Designing an antibody Fv against a bacterial HMA domain

The binder covers a patch of loops and helices on an HMA domain-containing protein from Pseudomonadota. The patch holds two cysteines and a histidine, with an arginine, a tyrosine and several acidic side chains around them.

Target sequence: MQLSVDDMTCQHCARAITEAVREADPAASVIVDVGAQCVTVAADVSSGVIVTTISDAGYTAVIRAG

Starting Fv: VH: EVKLVESGGGLVQPGGSLKLSCAASGITFSSYLMSWVRQTPEKRLEWVAYISPSGSMQYYPDTVKGRFTISRDNAKNSLYLQMSSLRSEDTAMYYCARIERFGPGSFGFDVWGAGTTVTVSS VL: DIQMTQSPSSLSASLGGKVTITCKASQDIGKHLAWYQHKPGKGPRLLIQYANTLMPDIPSRFTGSGSGRDYSFSISNLEPEDIAIYYCLQALSDFTFGGGTQLEIK

Structure prediction before any mutation:
């Protein structure tokens, strides 16, 4: 799934989001593009869990279509 | 009152090893990114390492990668820096620092200790 | 890697005066820039974050400005307690400090 994260503005944000997702699902694949403000996640947990996890880390994630 | 206290500095020969400690009080230590930053004799400040709140992720500049290891023990409110293969250019005052996130996603070192001195000399 | 060029390396100024220090980044850092004060025997003190936002309890005579690659820091109404080394820090990718500016008051 792809997520827009408009408040991810630096590499430290990307690192924090990656850690949060991996704590929720240690087997998750996480690809972060800071310039595009986009996070791509392949995980066993639901998209709702991923959005909540990123919100708990202090970032606002919006699921992209597709 | 947030307080960070470094220890473990000293004199060591090139190629040697040293482990620094930082004791934190007055904060929920496990909630924060923590870092080591050093000041060289030339008065340059250099970021050395930082570690995620859980300790699961560690980050280093190329200058120390593979030689230094940052770690933490959240039950003891303690941060560590294991230094190996030390070189004369590692001579510095080493500071423990807390990383804080400021809106809008800006990061910085907002609390610092007073430092501990490492001297690498033959 | 992002390089930070801080100027000047040293300054001498009179009490009550004003000084300005600049930092230039090797690339656009999107205001991910902070200013620090460092006095002997203590850890550095964060003065300004996000280029121009004063930290709590920092006097308004400290100011920051800039965007893109070019940033400035000023101290007005200089006081003896302002004797220190000042550093900029970029925090867009990893962390890089400027080379520092020693401020002296004559």
């Amino acid at each position: 799934m792809q997520l827009s994260v408009d408040d991810m503005t630096c590499q430290h944000c990307a690192r924090a989001i990656t850690e949060a997702v991996r704590e929720a699902d240690p087997a998750a694949s996480v690809i972060v593009d800071v310039g595009a403000q986009c996070v791509t996640v392949a995980a066993d947990v639901s998209s709702g869990v991923i959005v909540t996890t990123i919100s708990d880390a202090g970032y606002t994630a919006v699921i992209r279509a597709g | 009152e947030v307080k960070l206290v470094e220890s473990g500095g000293g004199l060591v020969q090139p190629g040697g090893s040293l482990k620094l400690s930082c004791a934190a009080s007055g904060i929920t230590f496990s909630s924060y990114l923590m870092s080591w930053v050093r000041q060289t004799p030339e008065k340059r400040l250099e970021w050395v390492a930082y570690i995620s709140p859980s300790g699961s992720m560690q980050y280093y500049p190329d200058t120390v990668k593979g030689r230094f290891t940052i770690s933490r023990d959240n039950a003891k409110n303690s941060l560590y820096l294991q230094m190996s293969s030390l070189r004369s250019e590692d001579t510095a005052m080493y500071y423990c620092a807390r990383i804080e996130r400021f809106g809008p996603g800006s990061f910085g070192f907002d609390v610092w200790g007073a430092g501990t001195t490492v001297t690498v000399s033959s | 890697d992002i390089q930070m060029t801080q100027s000047p390396s040293s300054l001498s100024a009179s009490l009550g005066g004003k000084v300005t220090i600049t930092c230039k980044a090797s690339q656009d850092i999107g205001k991910h820039l902070a200013w620090y004060q460092h006095k002997p025997g203590k850890g550095p003190r964060l003065l300004i974050q996000y280029a121009n936002t004063l930290m709590p309890d920092i006097p308004s005579r400290f100011t920051g400005s800039g965007s893109g690659r070019d940033y400035s820091f000023s101290i007005s109404n200089l006081e003896p307690e302002d004797i220190a080394i000042y550093y900029c820090l970029q925090a867009l990718s990893d962390f890089t400090f400027g080379g520092g500016t020693q401020l002296e008051i004559k």

Binder residues carry H: for the heavy chain or L: for the light, and target residues have no prefix. Numbering is sequential along each chain, not by an antibody scheme. Every structure and every verdict on binding comes from computation, not measurement. Each design is compared with its template, the best design so far.

Q: What comes of mutating H:glycine 105 to serine?

A: Predicted affinity rises, and this becomes the template. The glycine in CDR-H3 only grazes Asp7, Thr9, Cys10 and Cys13. Serine hydrogen-bonds to the Asp7 backbone and, through its own backbone, to Thr9, which probably anchors the loop.

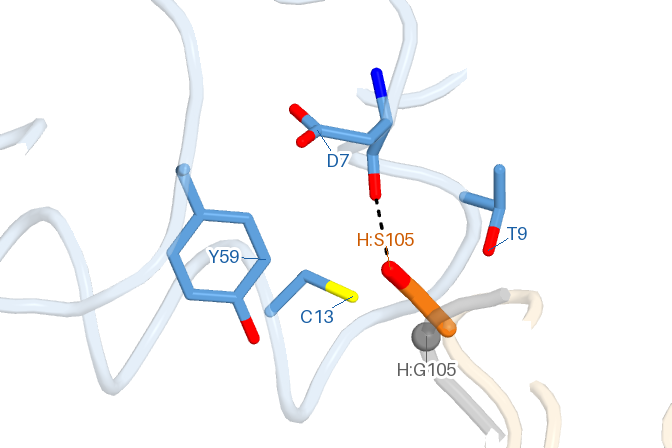
H:glycine 105 to serine, with the old side chain gray, the new one orange, and target residues Asp7, Thr9, Cys13 and Tyr59 blue. Each close-up shows one of several predicted models, with close polar atoms joined by dashes; a bond that most other predictions lack is treated as absent in the text.

Q: How does H:tyrosine 50 to alanine fare?

A: It is a far poorer predicted binder, so the template stands. This CDR-H2 tyrosine lies against His12 and hydrogen-bonds to it and to Arg15. Alanine lacks both ring and hydroxyl, a likely cause, though its complex cannot be modelled reliably.

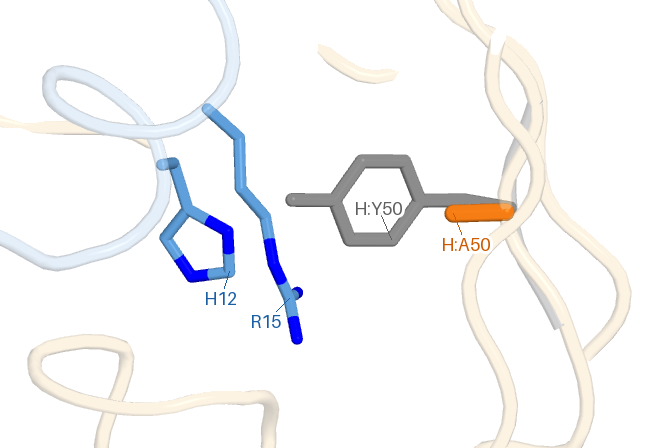
H:tyrosine 50 to alanine, overlaid on the template's pose, with His12 and Arg15.

Q: What about L:serine 93 to tyrosine?

A: The mutation is predicted to be harmless but no real help, and is not kept. In CDR-L3, tyrosine rests against Gln11, which serine only brushes, while H:Ser105 loses its backbone hydrogen bond to Thr9. Gain and loss may cancel.

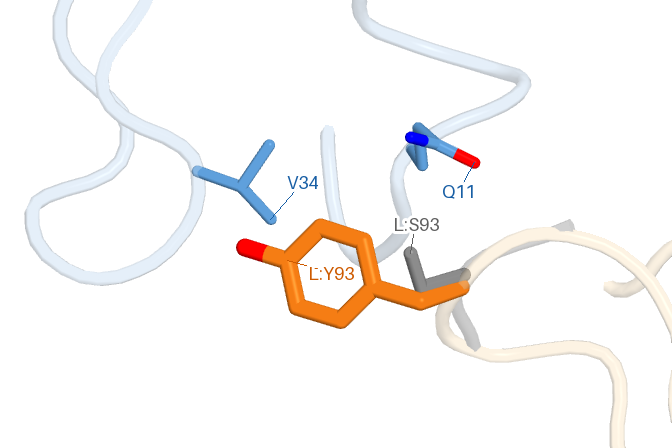
L:serine 93 to tyrosine, with Gln11 and Val34.

Q: What happens with H:serine 54 to asparagine plus L:alanine 91 to serine?

A: The design is a better predicted binder, and both mutations carry forward. In CDR-H2, position 54 switches its hydrogen bond from Glu19 to Glu23, and H:Tyr59 replaces H:Ser52 and H:Ser56 in bonding to Glu19. L:Ser91 keeps alanine's backbone hydrogen bond to His12. This comparison alone cannot divide the credit.

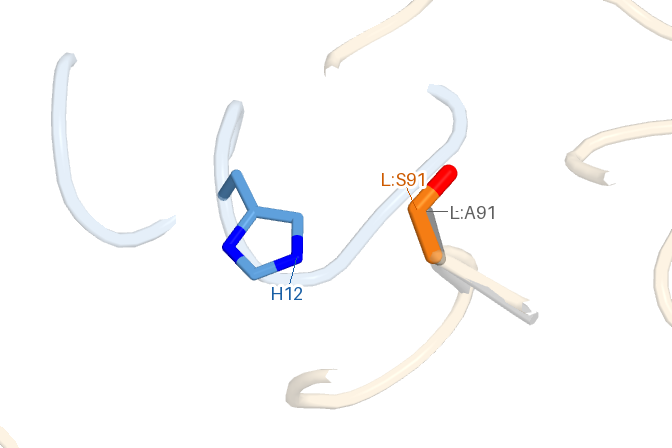
L:alanine 91 to serine, beside His12.

Q: What does H:phenylalanine 109 to methionine do?

A: Predicted affinity falls, and phenylalanine stays. Neither residue at this CDR-H3 position touches the target consistently. Elsewhere, Glu19 trades its hydrogen bond with H:Tyr59 for one with H:Ser52, and H:Tyr50 settles against Arg15. These shifts give no clear explanation, though the ring may support the loop's shape.

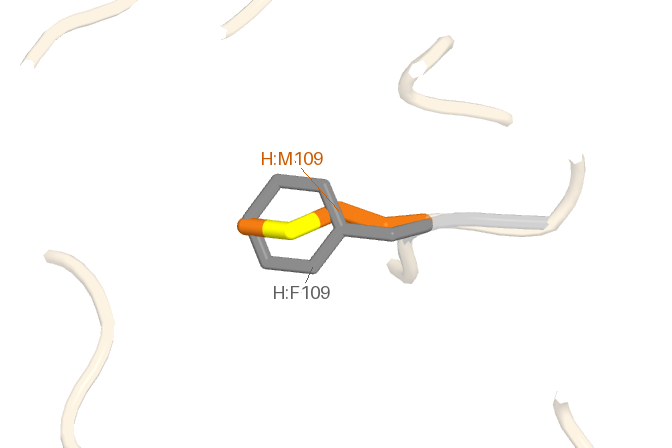
H:phenylalanine 109 to methionine, with no target residue near enough to draw.

Q: And L:leucine 92 to asparagine?

A: This is predicted to be very harmful and is dropped. The backbone hydrogen bond to Gln11 survives, but the leucine's contact with Cys10 goes. Although L:His32 now meets Cys10, that cysteine seems to prefer a nonpolar neighbor to an amide.

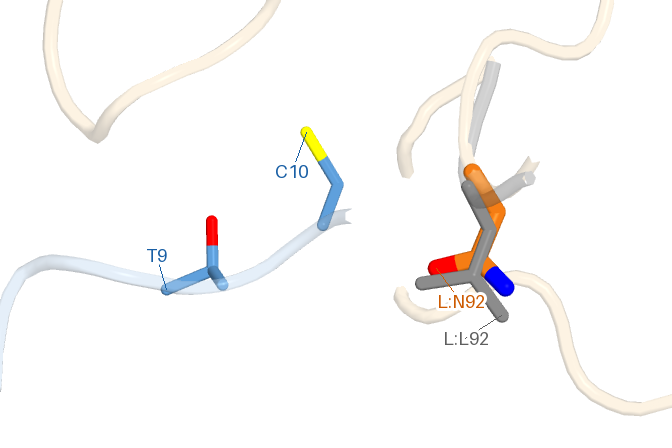
L:leucine 92 to asparagine, with Thr9 and Cys10.

Q: How do H:tyrosine 59 to leucine and H:serine 105 to glutamate fare together?

A: Predicted affinity falls sharply, and neither is kept. In the template, H:Tyr59 leans on Arg15 and hydrogen-bonds to Glu19, while H:Ser105 sits against Thr9. The variant has no dependable structure. Losing the tyrosine hydroxyl could matter, as could placing a longer, acidic side chain near Asp7.

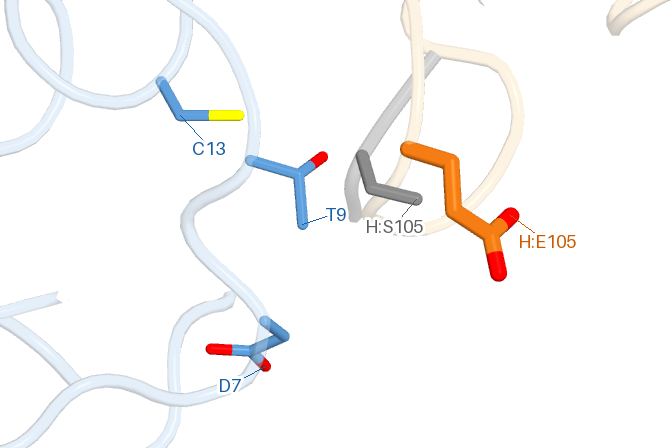
H:serine 105 to glutamate, overlaid on the template's pose, with Asp7, Thr9 and Cys13.

Q: What follows from reverting H:serine 105 to glycine?

A: The result is a poorer predicted binder, so serine remains. Glycine retains the backbone hydrogen bond to Thr9 but loses serine's packing there. This agrees with the first design and suggests that the small side chain itself contributes.

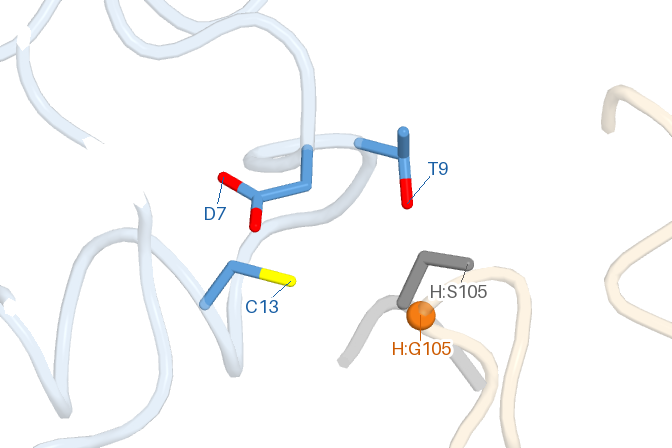
H:serine 105 to glycine, with Asp7, Thr9 and Cys13.

Q: What is the effect of H:arginine 101 to asparagine?

A: It is predicted to be very harmful, and the template is unchanged. This CDR-H3 arginine lies against the target's Tyr59. Asparagine is probably too short to do the same, although its placement is uncertain.

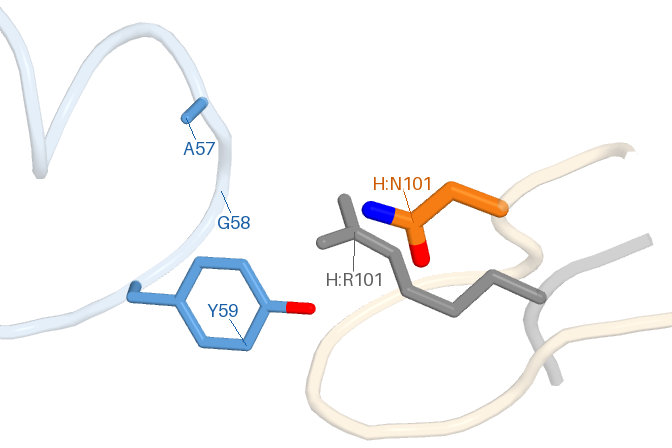
H:arginine 101 to asparagine, with the target's Ala57, Gly58 and Tyr59.

Q: How about H:arginine 101 to valine?

A: Predicted affinity again falls steeply, and arginine stays. No trustworthy pose emerges. Since neither a short polar residue nor a short nonpolar one substitutes, arginine's reach toward the target's Tyr59, its charge, or both appear to matter.

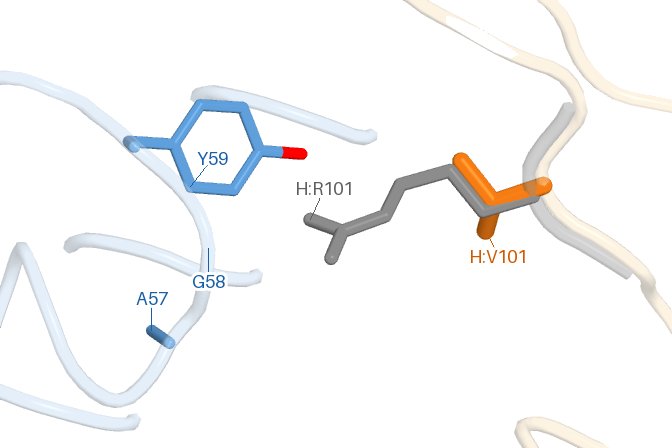
H:arginine 101 to valine, overlaid on the template's pose, with the target's Ala57, Gly58 and Tyr59.

Q: What does H:methionine 57 to aspartate do?

A: It is predicted to be helpful and joins the template. Both side chains touch Glu19 from CDR-H2, but aspartate brings negative charge beside negative charge, which is normally unfavorable. H:Tyr59 gains packing against Glu19 and may compensate, yet the contacts do not fully explain the result.

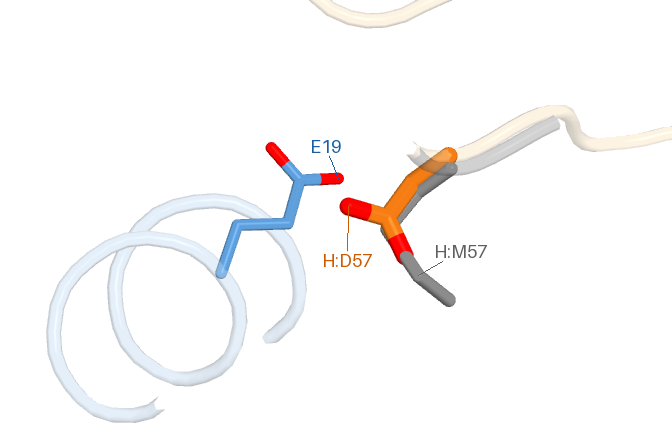
H:methionine 57 to aspartate, beside Glu19.

Q: What comes of pairing H:tyrosine 50 to tryptophan with L:serine 93 to threonine?

A: The pair makes a far poorer predicted binder and is discarded. The new contacts cannot be assigned with confidence. Tryptophan is bulkier and lacks the hydroxyl that tyrosine offers His12 and Arg15, whereas L:Ser93 hardly meets Gln11. That points toward the heavy-chain mutation without isolating it.

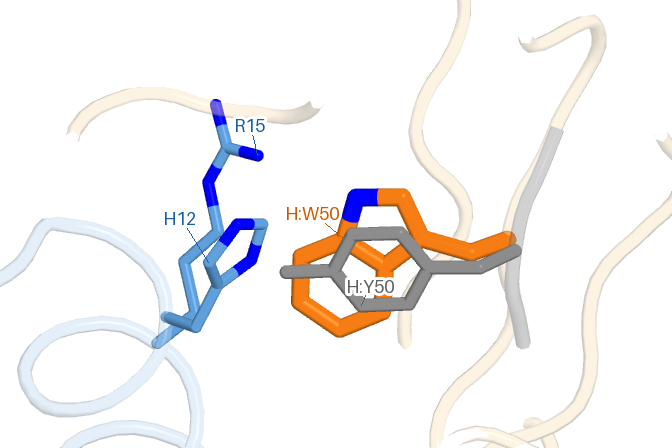
H:tyrosine 50 to tryptophan, with His12 and Arg15.

Q: And L:leucine 92 to glutamate with L:phenylalanine 95 to tyrosine?

A: Predicted affinity falls a long way, so neither carries forward. Tyrosine preserves phenylalanine's contact with His12. Glutamate, like asparagine earlier, keeps the backbone bond to Gln11 but leaves Cys10 to L:His32. Losing leucine could account for the fall, though the added tyrosine hydroxyl may share the blame.

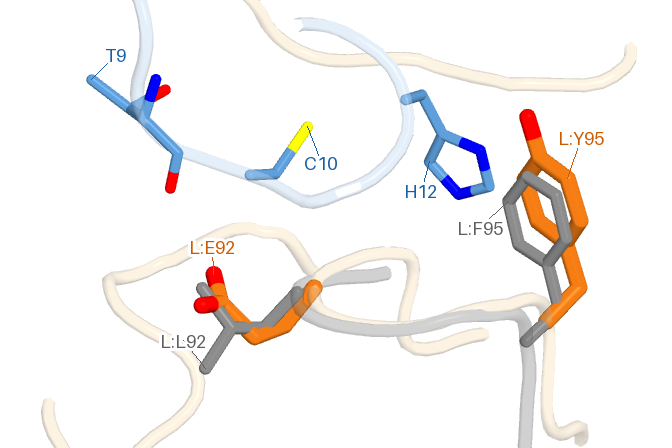
L:leucine 92 to glutamate and L:phenylalanine 95 to tyrosine, with Thr9, Cys10 and His12.

Q: What follows from reverting L:serine 91 to alanine?

A: The reversal is predicted to be harmful, and serine is retained. Alanine only skims Cys10 and His12, without the backbone hydrogen bond to His12. Serine may steady that backbone in this template, although alanine makes the same bond in the starting design.

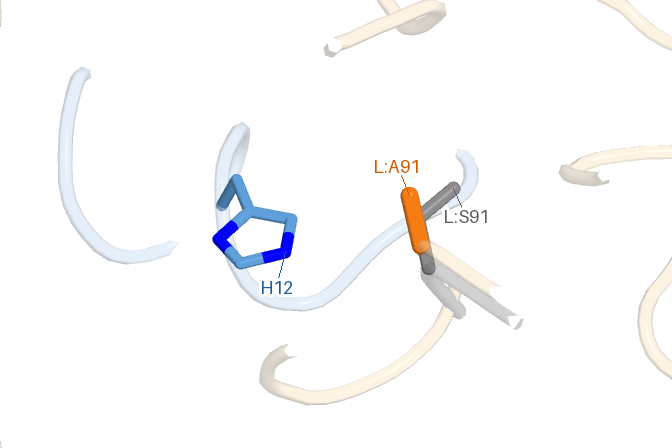
L:serine 91 to alanine, beside His12.

Q: How does L:phenylalanine 95 to leucine fare?

A: It is a much poorer predicted binder and is set aside. Leucine still touches His12, but H:Arg101 loses its hold on Gly58 and Tyr59, and H:Ser105 its bond to Asp7. H:Pro104 instead meets Asp7 and Tyr59, and L:His32 meets Cys10. The aromatic ring may help seat the whole interface.

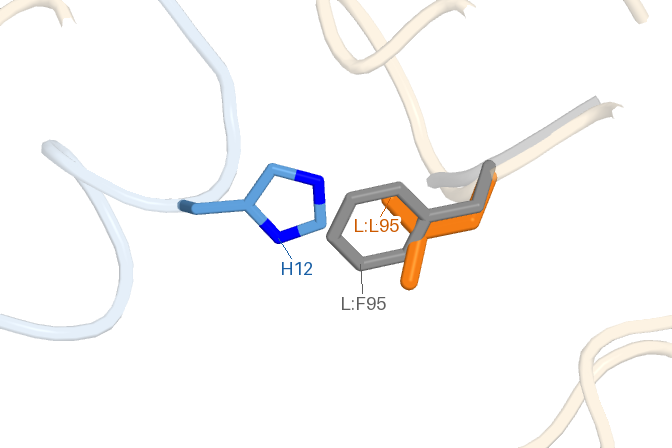
L:phenylalanine 95 to leucine, beside His12.

Q: What about L:phenylalanine 95 to threonine?

A: Predicted affinity falls heavily, leaving the template as it is. The complex is too uncertain to read, but a small polar side chain presumably cannot replace the broad ring against His12.

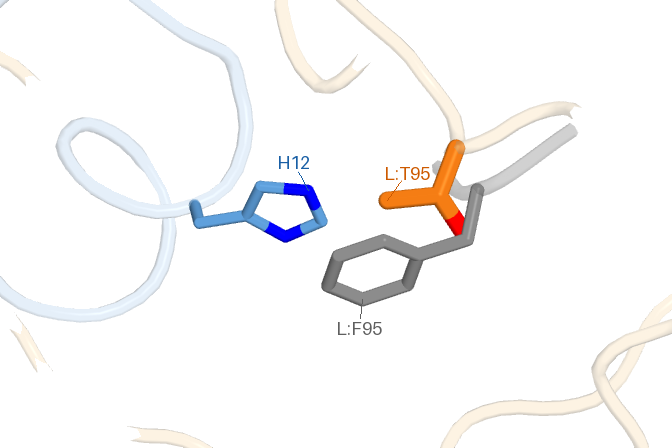
L:phenylalanine 95 to threonine, overlaid on the template's pose, with His12.

Q: What happens with H:aspartate 57 to phenylalanine plus L:phenylalanine 95 to lysine?

A: Together they are predicted to be very harmful, and both are dropped. One replaces the acid beside Glu19 with a ring, and the other replaces the ring beside His12 with a flexible cation. No reliable pose results. Earlier designs suggest that losing L:Phe95 could suffice, so the effect of H:Phe57 is unknown.

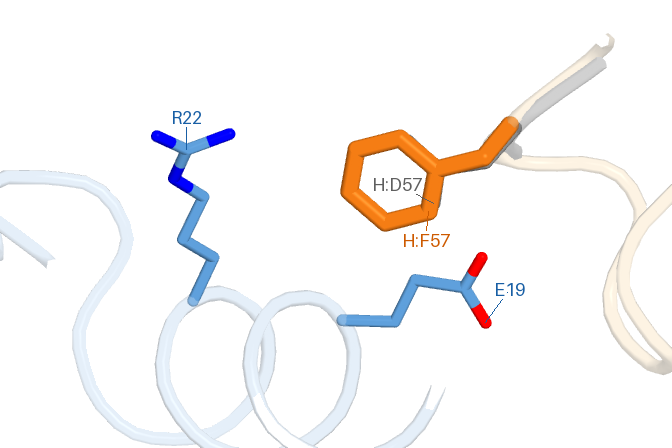
H:aspartate 57 to phenylalanine, overlaid on the template's pose, with Glu19 and Arg22.

Q: How do H:serine 56 to histidine and H:proline 104 to glycine fare together?

A: Predicted affinity rises, and both enter the template. Histidine hydrogen-bonds to Glu23, where serine has no lasting contact. Glycine makes a backbone hydrogen bond to Thr9, which proline only brushes, perhaps because glycine is more flexible and has a backbone NH. H:Asp57 also comes near the like-charged Glu23. Either mutation, or both, could supply the gain.

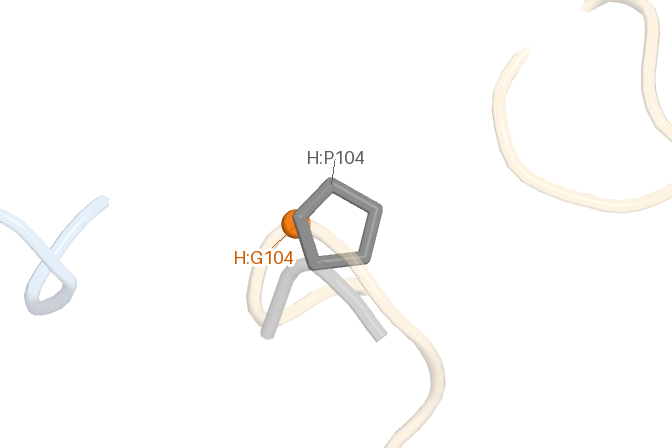
H:proline 104 to glycine, with no target residue near enough to draw.

This last template is the best design overall and a far better predicted binder than the start, with a confidently modelled interface. Its new residues are H:Asn54, H:His56, H:Asp57, H:Gly104, H:Ser105 and L:Ser91.

Final Fv: VH: EVKLVESGGGLVQPGGSLKLSCAASGITFSSYLMSWVRQTPEKRLEWVAYISPNGHDQYYPDTVKGRFTISRDNAKNSLYLQMSSLRSEDTAMYYCARIERFGGSSFGFDVWGAGTTVTVSS VL: DIQMTQSPSSLSASLGGKVTITCKASQDIGKHLAWYQHKPGKGPRLLIQYANTLMPDIPSRFTGSGSGRDYSFSISNLEPEDIAIYYCLQSLSDFTFGGGTQLEIK

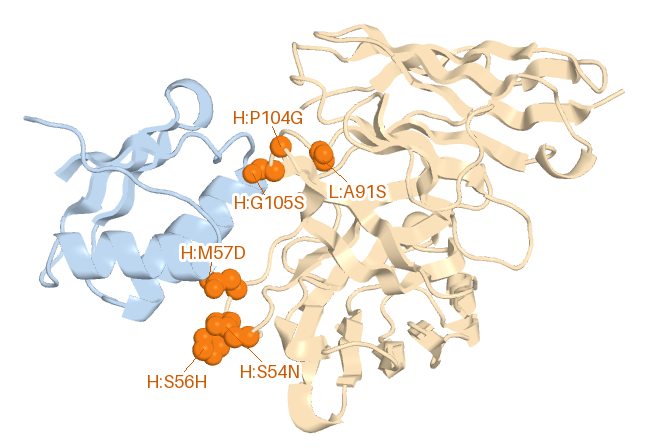
The final complex, with the target pale blue, the binder pale orange, and side chains that differ from the start as orange spheres.

The predictions favor a binder that surrounds His12 with aromatic rings: H:Tyr50, which also hydrogen-bonds to His12 and Arg15, L:Phe95, and the untested H:Phe107. Nearby, they favor nonpolar L:Leu92 against Cys10 and L:Ser91 with its backbone bonded to His12. L:Asp94, also untested, forms a salt bridge with Arg15.

Along the target's loops they favor small, polar H:Ser105 at Asp7 and Thr9, and long, positive H:Arg101, which in the final model pairs with Asp7, bonds to the Gly58 backbone and lies against Tyr59. H:His56 and H:Gly104 are supported only as a pair, and H:Asp57 is preferred to methionine despite its acidic neighbors.

The predictions disfavor shortening H:Tyr50 or H:Arg101, making L:Leu92 polar, and taking the ring from L:Phe95 or even from H:Phe109, which has no steady contact with the target.